Q: The target is a DUF4157 domain-containing protein from Rubritalea, possibly just one domain of it, with the sequence MQAWLAHTLSYLSSPIAALWVGHHEVIIRSTGRRLNEKELEHCQKLGIQHAEDIRVKIVARVPSPVPCWLERLCQKFGFPVGSAAGICFRYGIYLDERYSGNPSLLRHELVHTAQYERFGSLKAFLKTYLFECLHFGYSRSPLETEAQESQ

The starting design is a 64-residue minibinder: DEYFDLSPKEFRKIGKKMAKTILKEMDKHDFDNPELTKILKKFLDSDSDETLVEFIMLIAKLAQ

This is the structural model for those sequences.
């Protein structure tokens, strides 16, 4: 989409996205598992400074930014909301149980942890990430391309 | 989790602010898109579930 529209949407949505990310990070960090030795070694390769803070939670369904009542409403109108195989909320990572056996999925999400650390600000990362996805499209987003190439 | 899971009223309030801002930026940039304008105005003028879903699908399509 046009850069000015992508900027407008990313600016308006990044504060709410930051609250959503922070909420889930807390949940995952209180209930998730620590990384194993191989996973920590990969974090060192990625330059992650606080890999010991990372928690991973295997779930039946990765949460959507869409509220549950709205997901049900969209389904009623024939627009089911899909779910991702994994998602990174700074130091909290959800993996869908159907795909959690693939190590490259976790390695993909760990790149986003490294990106969160480089930006130093939750809102700054999310604004940039949302802008890239909106302006370039998801698959051509520089931040997402970095994660895809890191497997 | 309660304060994050936005109520329908809270979600519509944020969505309507977003729709108003998009229309303002379209005018500022002389961007003419009749389909986009129609959907945004319908969403602003209605509290129906149908117009809400139509608005969400528009945002999802724009994000692709």

Where do they meet?

A: On a largely hydrophobic surface. The binder's opening loop touches target Leu19, Trp20 and His23. Its first helix runs from target Trp69 past Leu12 and Leu9 to Trp4, and its third covers target Leu70, Leu73, Phe77 and Phe79. All structures and binding changes here come from computation, not measurement.

Q: Do the binder mutations Asp1 to Arg, His29 to Ala and Asp49 to Glu retain, exceed or fall short of the starting baseline's binding?

A: They fall far short in the prediction. His29 originally rests on target Trp4, and Asp49 on target Leu73 and Phe77. The variant has no reliable pose, so the cause is unclear.

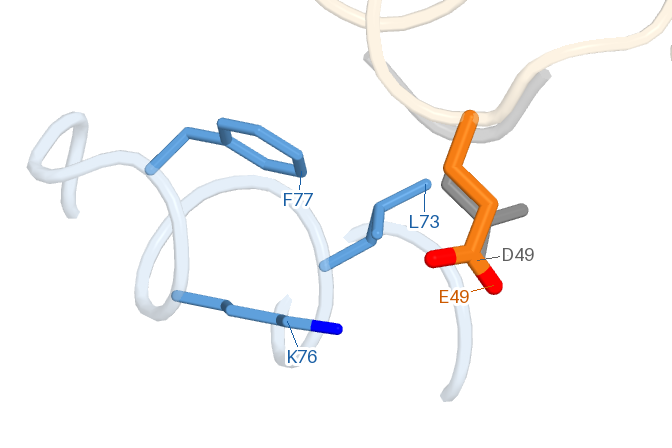
Binder Asp49 to Glu beside target Leu73, Lys76 and Phe77, with the old side chain gray, the new orange and target residues blue. In every panel, a dashed line is a polar contact in that particular model; a bond that most other predictions lack is treated as absent in the text.

Q: Would swapping in Tyr3 to Gly, Phe11 to Met and Glu25 to Leu be an upgrade?

A: Yes, a predicted upgrade, and the new baseline. Leu25 keeps target Trp4 and adds Thr8, plausibly suiting that nonpolar patch better than a carboxylate. Met11 holds target Trp69 but here loses Pro67 and Leu70, while position 3 still only grazes target His23. No mutation earns the credit alone.

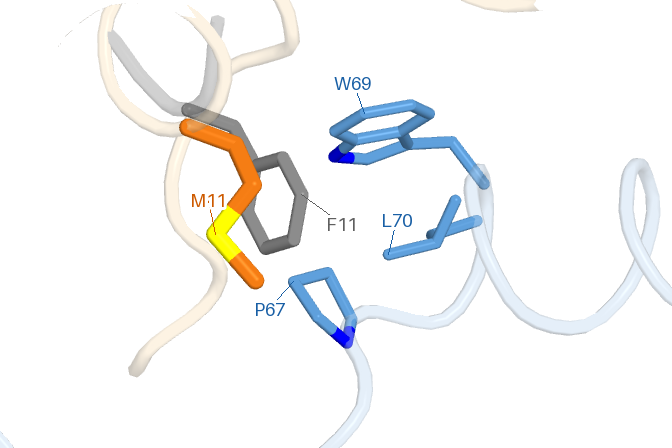
Phe11 to Met beside target Pro67, Trp69 and Leu70.

Q: Suppose Glu2 to Ser, Pro8 to Tyr and Phe31 to Ile are introduced. What happens?

A: Binding would probably weaken sharply. In the baseline, Pro8 lies against target Trp69, Phe31 meets target Gln2 and Trp4, and Glu2 is peripheral. The variant cannot be placed confidently, so its contacts are unknown.

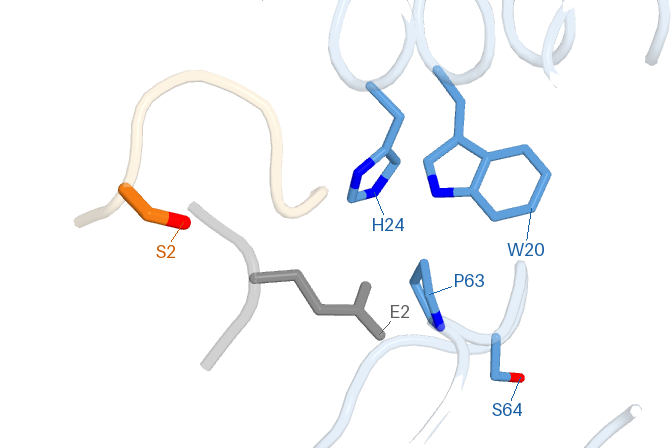
Glu2 to Ser, overlaid on the baseline pose, near target Trp20, His24, Pro63 and Ser64.

Q: Do Met18 to Tyr, Met26 to Ser and Phe31 to Tyr help or hurt?

A: They help predicted binding and are carried forward. Met18 simply touches target Leu12 and Ser13. Tyr18 rests on target Leu9 and Leu12 and hydrogen-bonds to Ser13 and the backbone of Leu12 and Ser13. Positions 26 and 31 keep their partners, making Tyr18 the likeliest contributor.

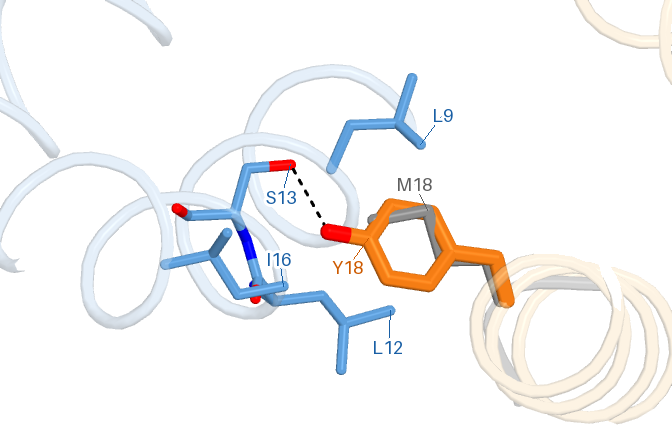
Met18 to Tyr among target Leu9, Leu12, Ser13 and Ile16.

Q: I'm tempted to drop the variant with Leu52 to Gln and Ala60 to Phe. Would I miss a better binder?

A: No, predicted binding declines. Position 52 trades a glancing contact with target Trp69 for one with Leu70, bringing a polar amide to a greasy surface. Phe60 loses alanine's contact with target Phe79 and only brushes Val81.

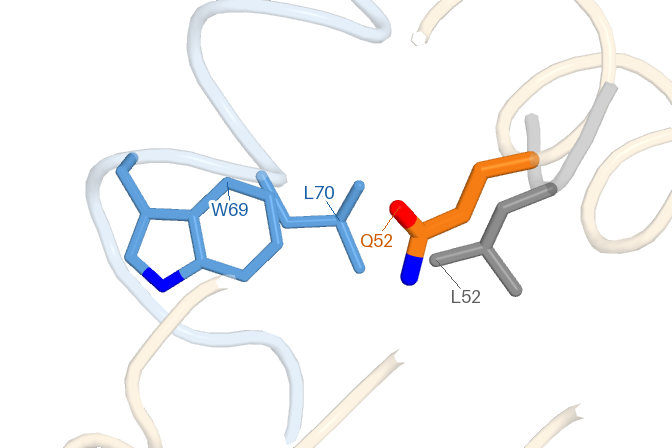
Leu52 to Gln beside target Trp69 and Leu70.

Q: Is the effect of Glu2 to Ser, Tyr18 to Phe and Ile59 to Phe positive, negative or null?

A: Strongly negative, as modelled. Phe18 still covers target Leu9 and Leu12, but without the hydroxyl its hydrogen bonds vanish, which may explain the loss. Ser2 gains a backbone hydrogen bond to target His23, and position 59 stays on target Leu9.

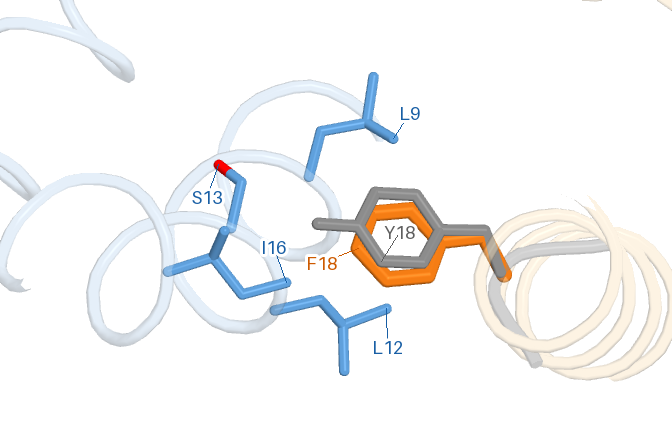
Tyr18 to Phe among target Leu9, Leu12, Ser13 and Ile16.

Q: How do Phe4 to Leu and Met11 to Gln compare with the baseline?

A: They fall well short of its predicted binding. Phe4 lies against target Leu19 and Trp20, whereas the smaller leucine finds no stable partner. Gln11 keeps target Trp69 and exchanges Leu70 for Pro67, putting a polar group on a hydrophobic patch.

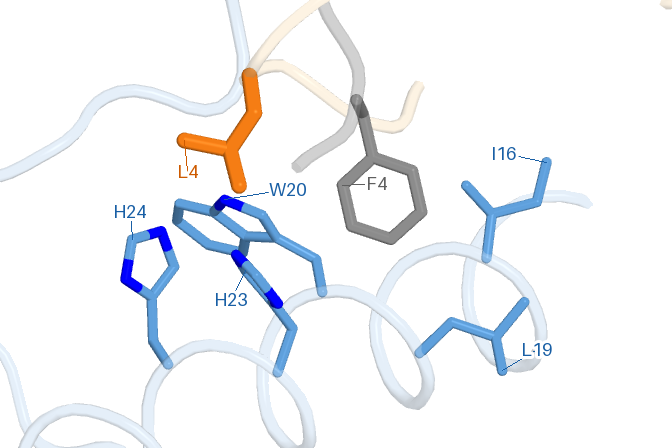
Phe4 to Leu near target Leu19, Trp20 and His23.

Q: Would Val53 to Phe with Ala60 to Glu be an upgrade?

A: No, a predicted downgrade. Phe53 adds target Phe79 to valine's partners, Leu73, Cys74 and Phe77. However, Glu60 loses target Phe79 and binder Glu50 loses target Phe77. The larger ring may crowd its neighbors, or the charge may be unwelcome.

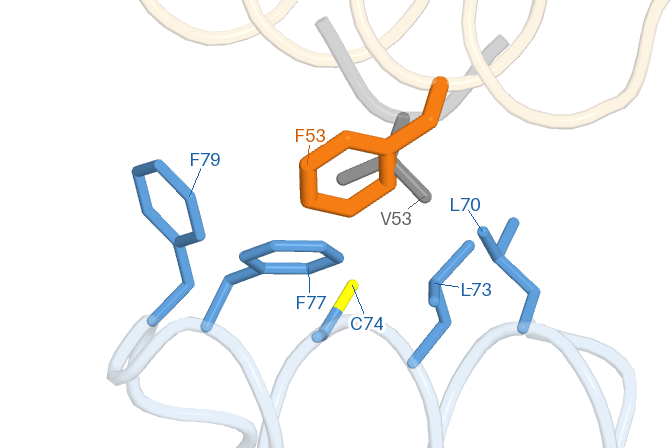
Val53 to Phe among target Leu73, Cys74, Phe77 and Phe79.

Q: What happens if Asp1 to Asn and Lys17 to Phe are introduced?

A: Binding would likely improve, and this becomes the baseline. Asp1 only skims the target, while Asn1 hydrogen-bonds to target Trp20 and the Ser64 backbone. Phe17 turns lysine's slight contact with target Leu12 into hydrophobic packing. Either could be responsible.

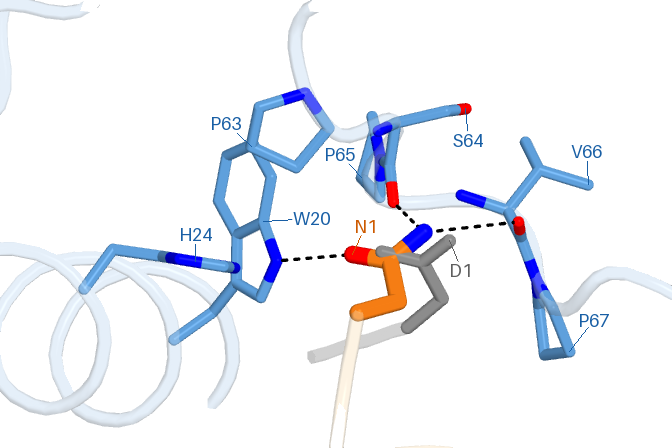
Asp1 to Asn near target Trp20, Pro63 and Ser64.

Q: Do Phe4 to Met, Pro8 to Lys and Met57 to Leu help or hurt?

A: They hurt, according to the prediction. Met4 keeps target Trp20 and His23 but loses Leu19, and binder Asn1 loses its bond to Trp20. Positions 8 and 57 stay on target Trp69 and Phe79, respectively. A flexible methionine may anchor the loop less well than a ring.

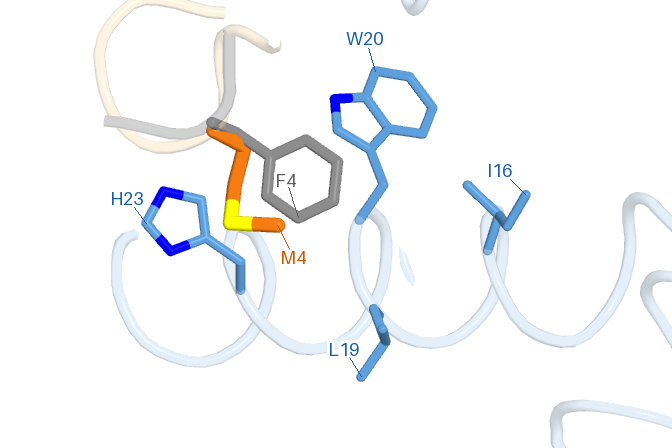
Phe4 to Met near target Leu19, Trp20 and His23.

Q: Would skipping Ile14 to Val, Ile22 to Val and Ala63 to Val mean missing a better binder?

A: No, computed binding declines. Shortening Ile14 leaves it almost out of reach of target Ile16, a possible cause. Position 22 still meets target Leu5, and position 63 target Leu134.

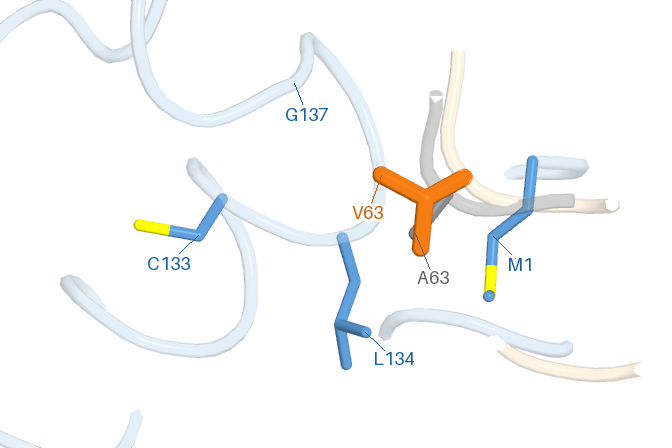
Ala63 to Val near target Met1, Cys133 and Leu134.

Q: What is the effect on affinity of Met11 to Leu, Leu25 to Phe and Glu50 to Gln?

A: Negative, in the prediction. Met11 spans target Pro67, Trp69 and Leu70 in this baseline, but branched leucine reaches only Trp69. Phe25 keeps target Thr8 yet loses Trp4, as does binder His29. Position 50 stays on target Phe77. Shape seems to matter as well as hydrophobicity.

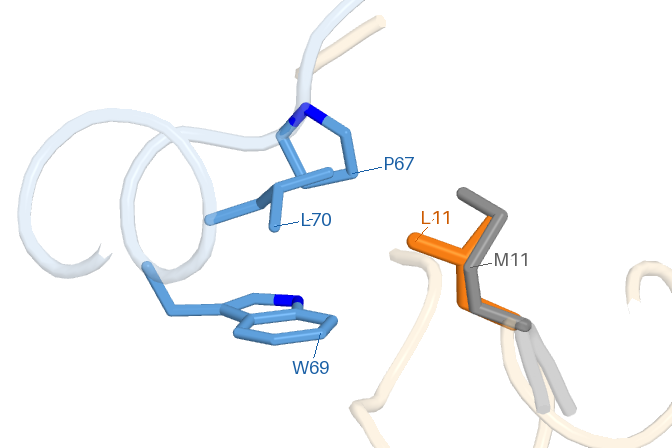
Met11 to Leu beside target Pro67, Trp69 and Leu70.

Q: Do Glu2 to Asp, Leu52 to Glu and Met57 to Ile retain the baseline's binding?

A: They are predicted to fall far short. Position 2 loses its backbone hydrogen bond to target His23, and binder Asn1 loses both of its bonds. Glu52 gives up leucine's light touch on target Trp69, and its charge may suit that hydrophobic neighborhood poorly. Ile57 keeps target Phe79.

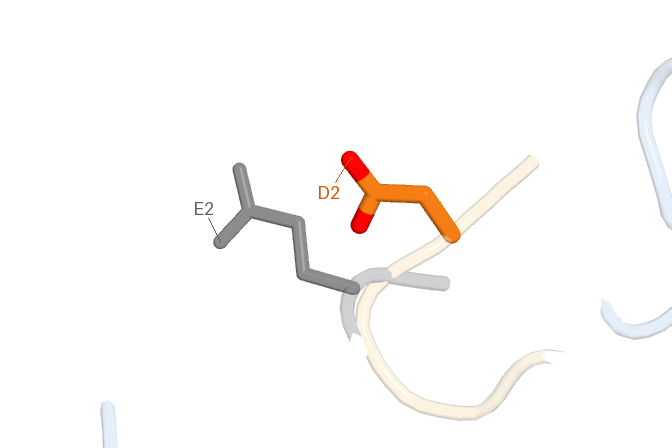
Glu2 to Asp, with no target residue near enough to draw.

Q: Would swapping in Glu2 to Asn and Phe43 to Leu be an upgrade?

A: Yes, a predicted upgrade, and both are kept. The contacts don't explain it. Asn2 also loses the bond to target His23, and position 43, on the second helix, has no lasting target contact before or after. Binder Ile22 gains target Trp4, but other contacts disappear.

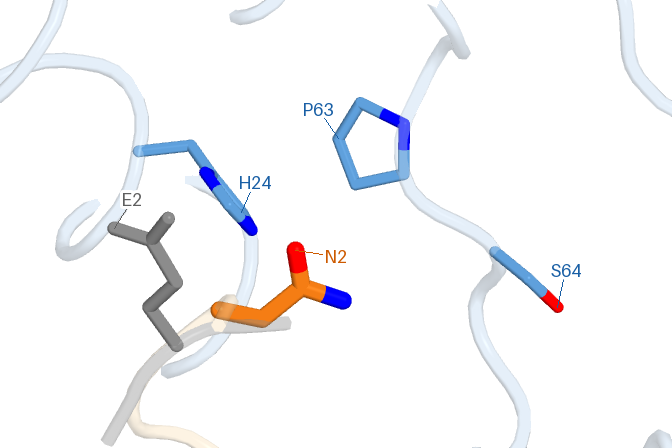
Glu2 to Asn near target His24, Pro63 and Ser64.

Q: Suppose Leu6 to Lys, Pro8 to Tyr and Leu62 to Met go in. What happens?

A: Binding would probably weaken greatly. Position 6 loses its backbone hydrogen bond to target Trp69, and binder Phe4 leaves target Leu19 and Trp20, suggesting a disturbed opening loop. Tyr8 still touches Trp69 but lacks proline's rigidity. Met62 preserves the contacts with target Met1.

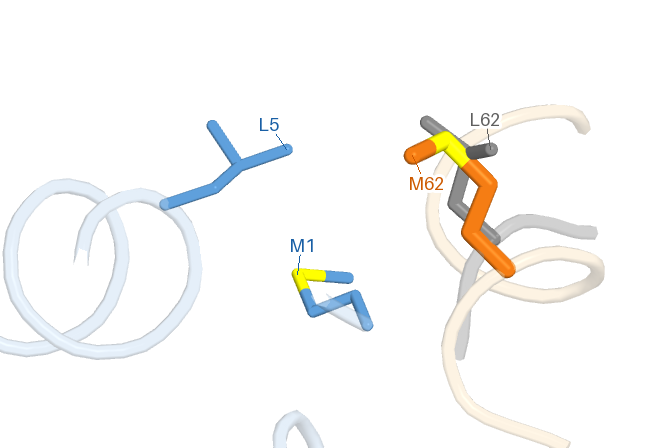
Leu62 to Met beside target Met1 and Leu5.

Q: Do Tyr18 to Val, Ile22 to Thr and Ala63 to Val help or hurt?

A: They hurt predicted binding. Val18 keeps only target Leu12, losing Leu9 and tyrosine's hydrogen bonds. The smaller, more polar Thr22 holds target Trp4 but loses Leu5, while Val63 stays on target Leu134. The first helix's looser fit is the likely cost.

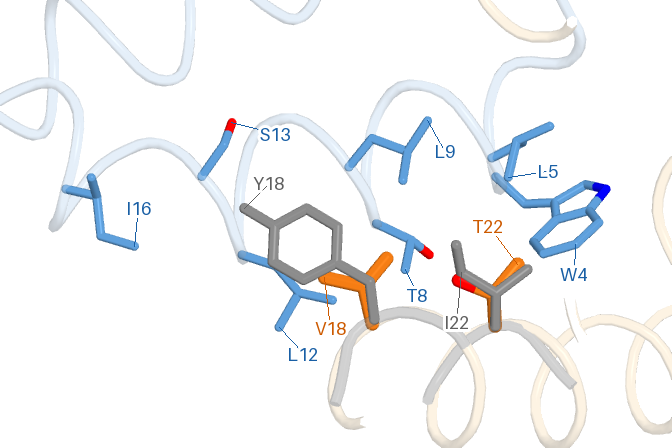
Tyr18 to Val and Ile22 to Thr along target Trp4, Leu5, Leu9, Leu12 and Ser13.

Q: If I drop Leu52 to Val with Ile59 to Arg from the panel, do I miss anything?

A: No, binding is expected to decline. Val52 meets target Leu70 more firmly than leucine does. Arg59 still touches target Leu9 but brings a charge to a nonpolar spot, which may be the problem. Binder Ser26 also loses target Trp4.

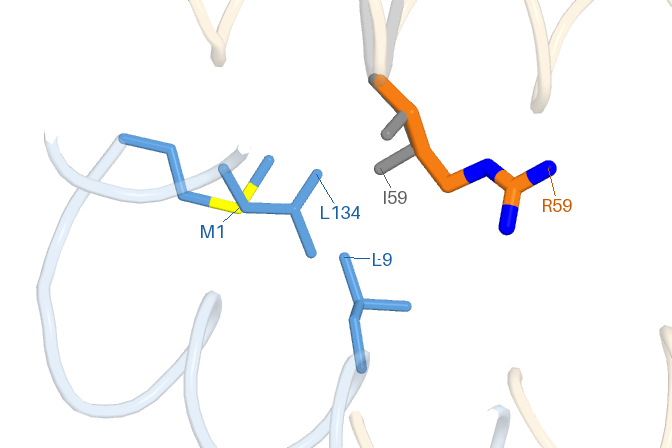
Ile59 to Arg near target Met1, Leu9 and Leu134.

Q: Is the effect of Phe4 to Gln, Leu62 to Tyr and Gln64 to Tyr positive, negative or null?

A: Very negative, as computed. Polar Gln4 abandons target Leu19 and Trp20. Tyr62 still touches target Met1 but loses the backbone hydrogen bond, and Tyr64, previously free, grazes target Gly137 and Tyr138. Both ends of the binder appear unsettled.

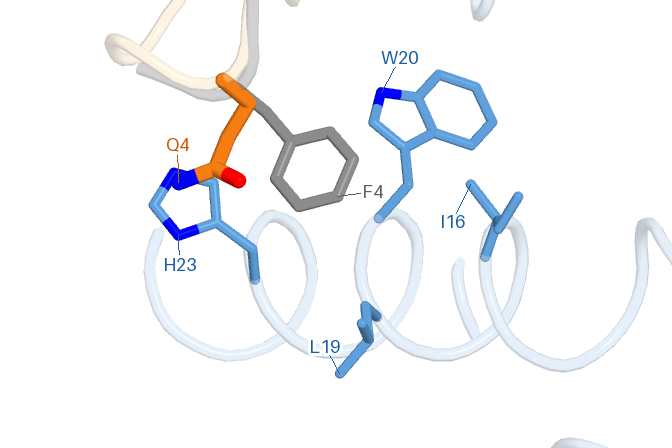
Phe4 to Gln near target Leu19, Trp20 and His23.

Q: Do Asp5 to Asn, Tyr31 to Asn and Ala60 to Asn retain, exceed or fall short of the baseline's binding?

A: They roughly retain it in the prediction, so the baseline stands. Asn31 keeps target Trp4 but loses Gln2, which binder Asp30 and Asp32 pick up through backbone hydrogen bonds, perhaps compensating. Position 5 loses only faint contacts, and Asn60 settles against target Phe79.

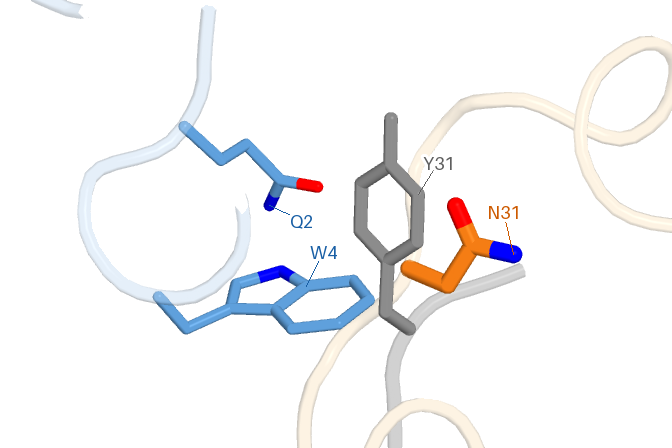
Tyr31 to Asn beside target Gln2 and Trp4.

Q: Which design comes out best?

A: The baseline reached with Glu2 to Asn and Phe43 to Leu. It also carries Asn1, Gly3, Met11, Phe17, Tyr18, Leu25, Ser26 and Tyr31, has a confidently modelled interface, and is predicted to bind far better than the start: NNGFDLSPKEMRKIGKFYAKTILKLSDKHDYDNPELTKILKKLLDSDSDETLVEFIMLIAKLAQ

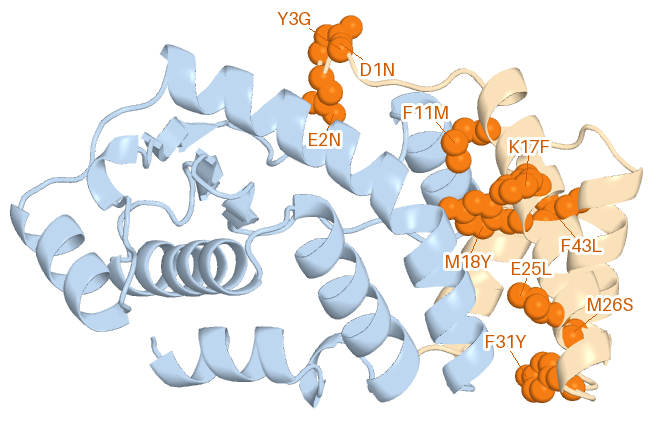
The final complex, with the target pale blue, the binder pale orange and side chains that differ from the start as orange spheres.

Q: What does this target want from a binder?

A: The predictions favor well-fitted hydrophobic side chains with a few hydrogen bonds, though grouped mutations make each preference an inference. In the opening loop, that means aromatic Phe4 on target Leu19 and Trp20, and Leu6 bonding through its backbone to target Trp69, with Pro8 and flexible Met11 alongside.

On the first helix, they favor Tyr18, whose ring and hydroxyl suit target Leu9, Leu12 and Ser13. Around it, Ile14, Phe17, Ile22 and Leu25 cover the target from Ile16 to Trp4. On the third helix, they favor aliphatic Val53, Ile56 and Met57 over the target's Leu70 to Phe79 patch, with Ile59 on target Leu9 and Leu62 on target Met1.

They disfavor losing the ring at 4 or the hydroxyl at 18, shortening the isoleucines at 14 and 22, adding bulk at 25 or 53, and placing charges at 6, 52, 59 or 60.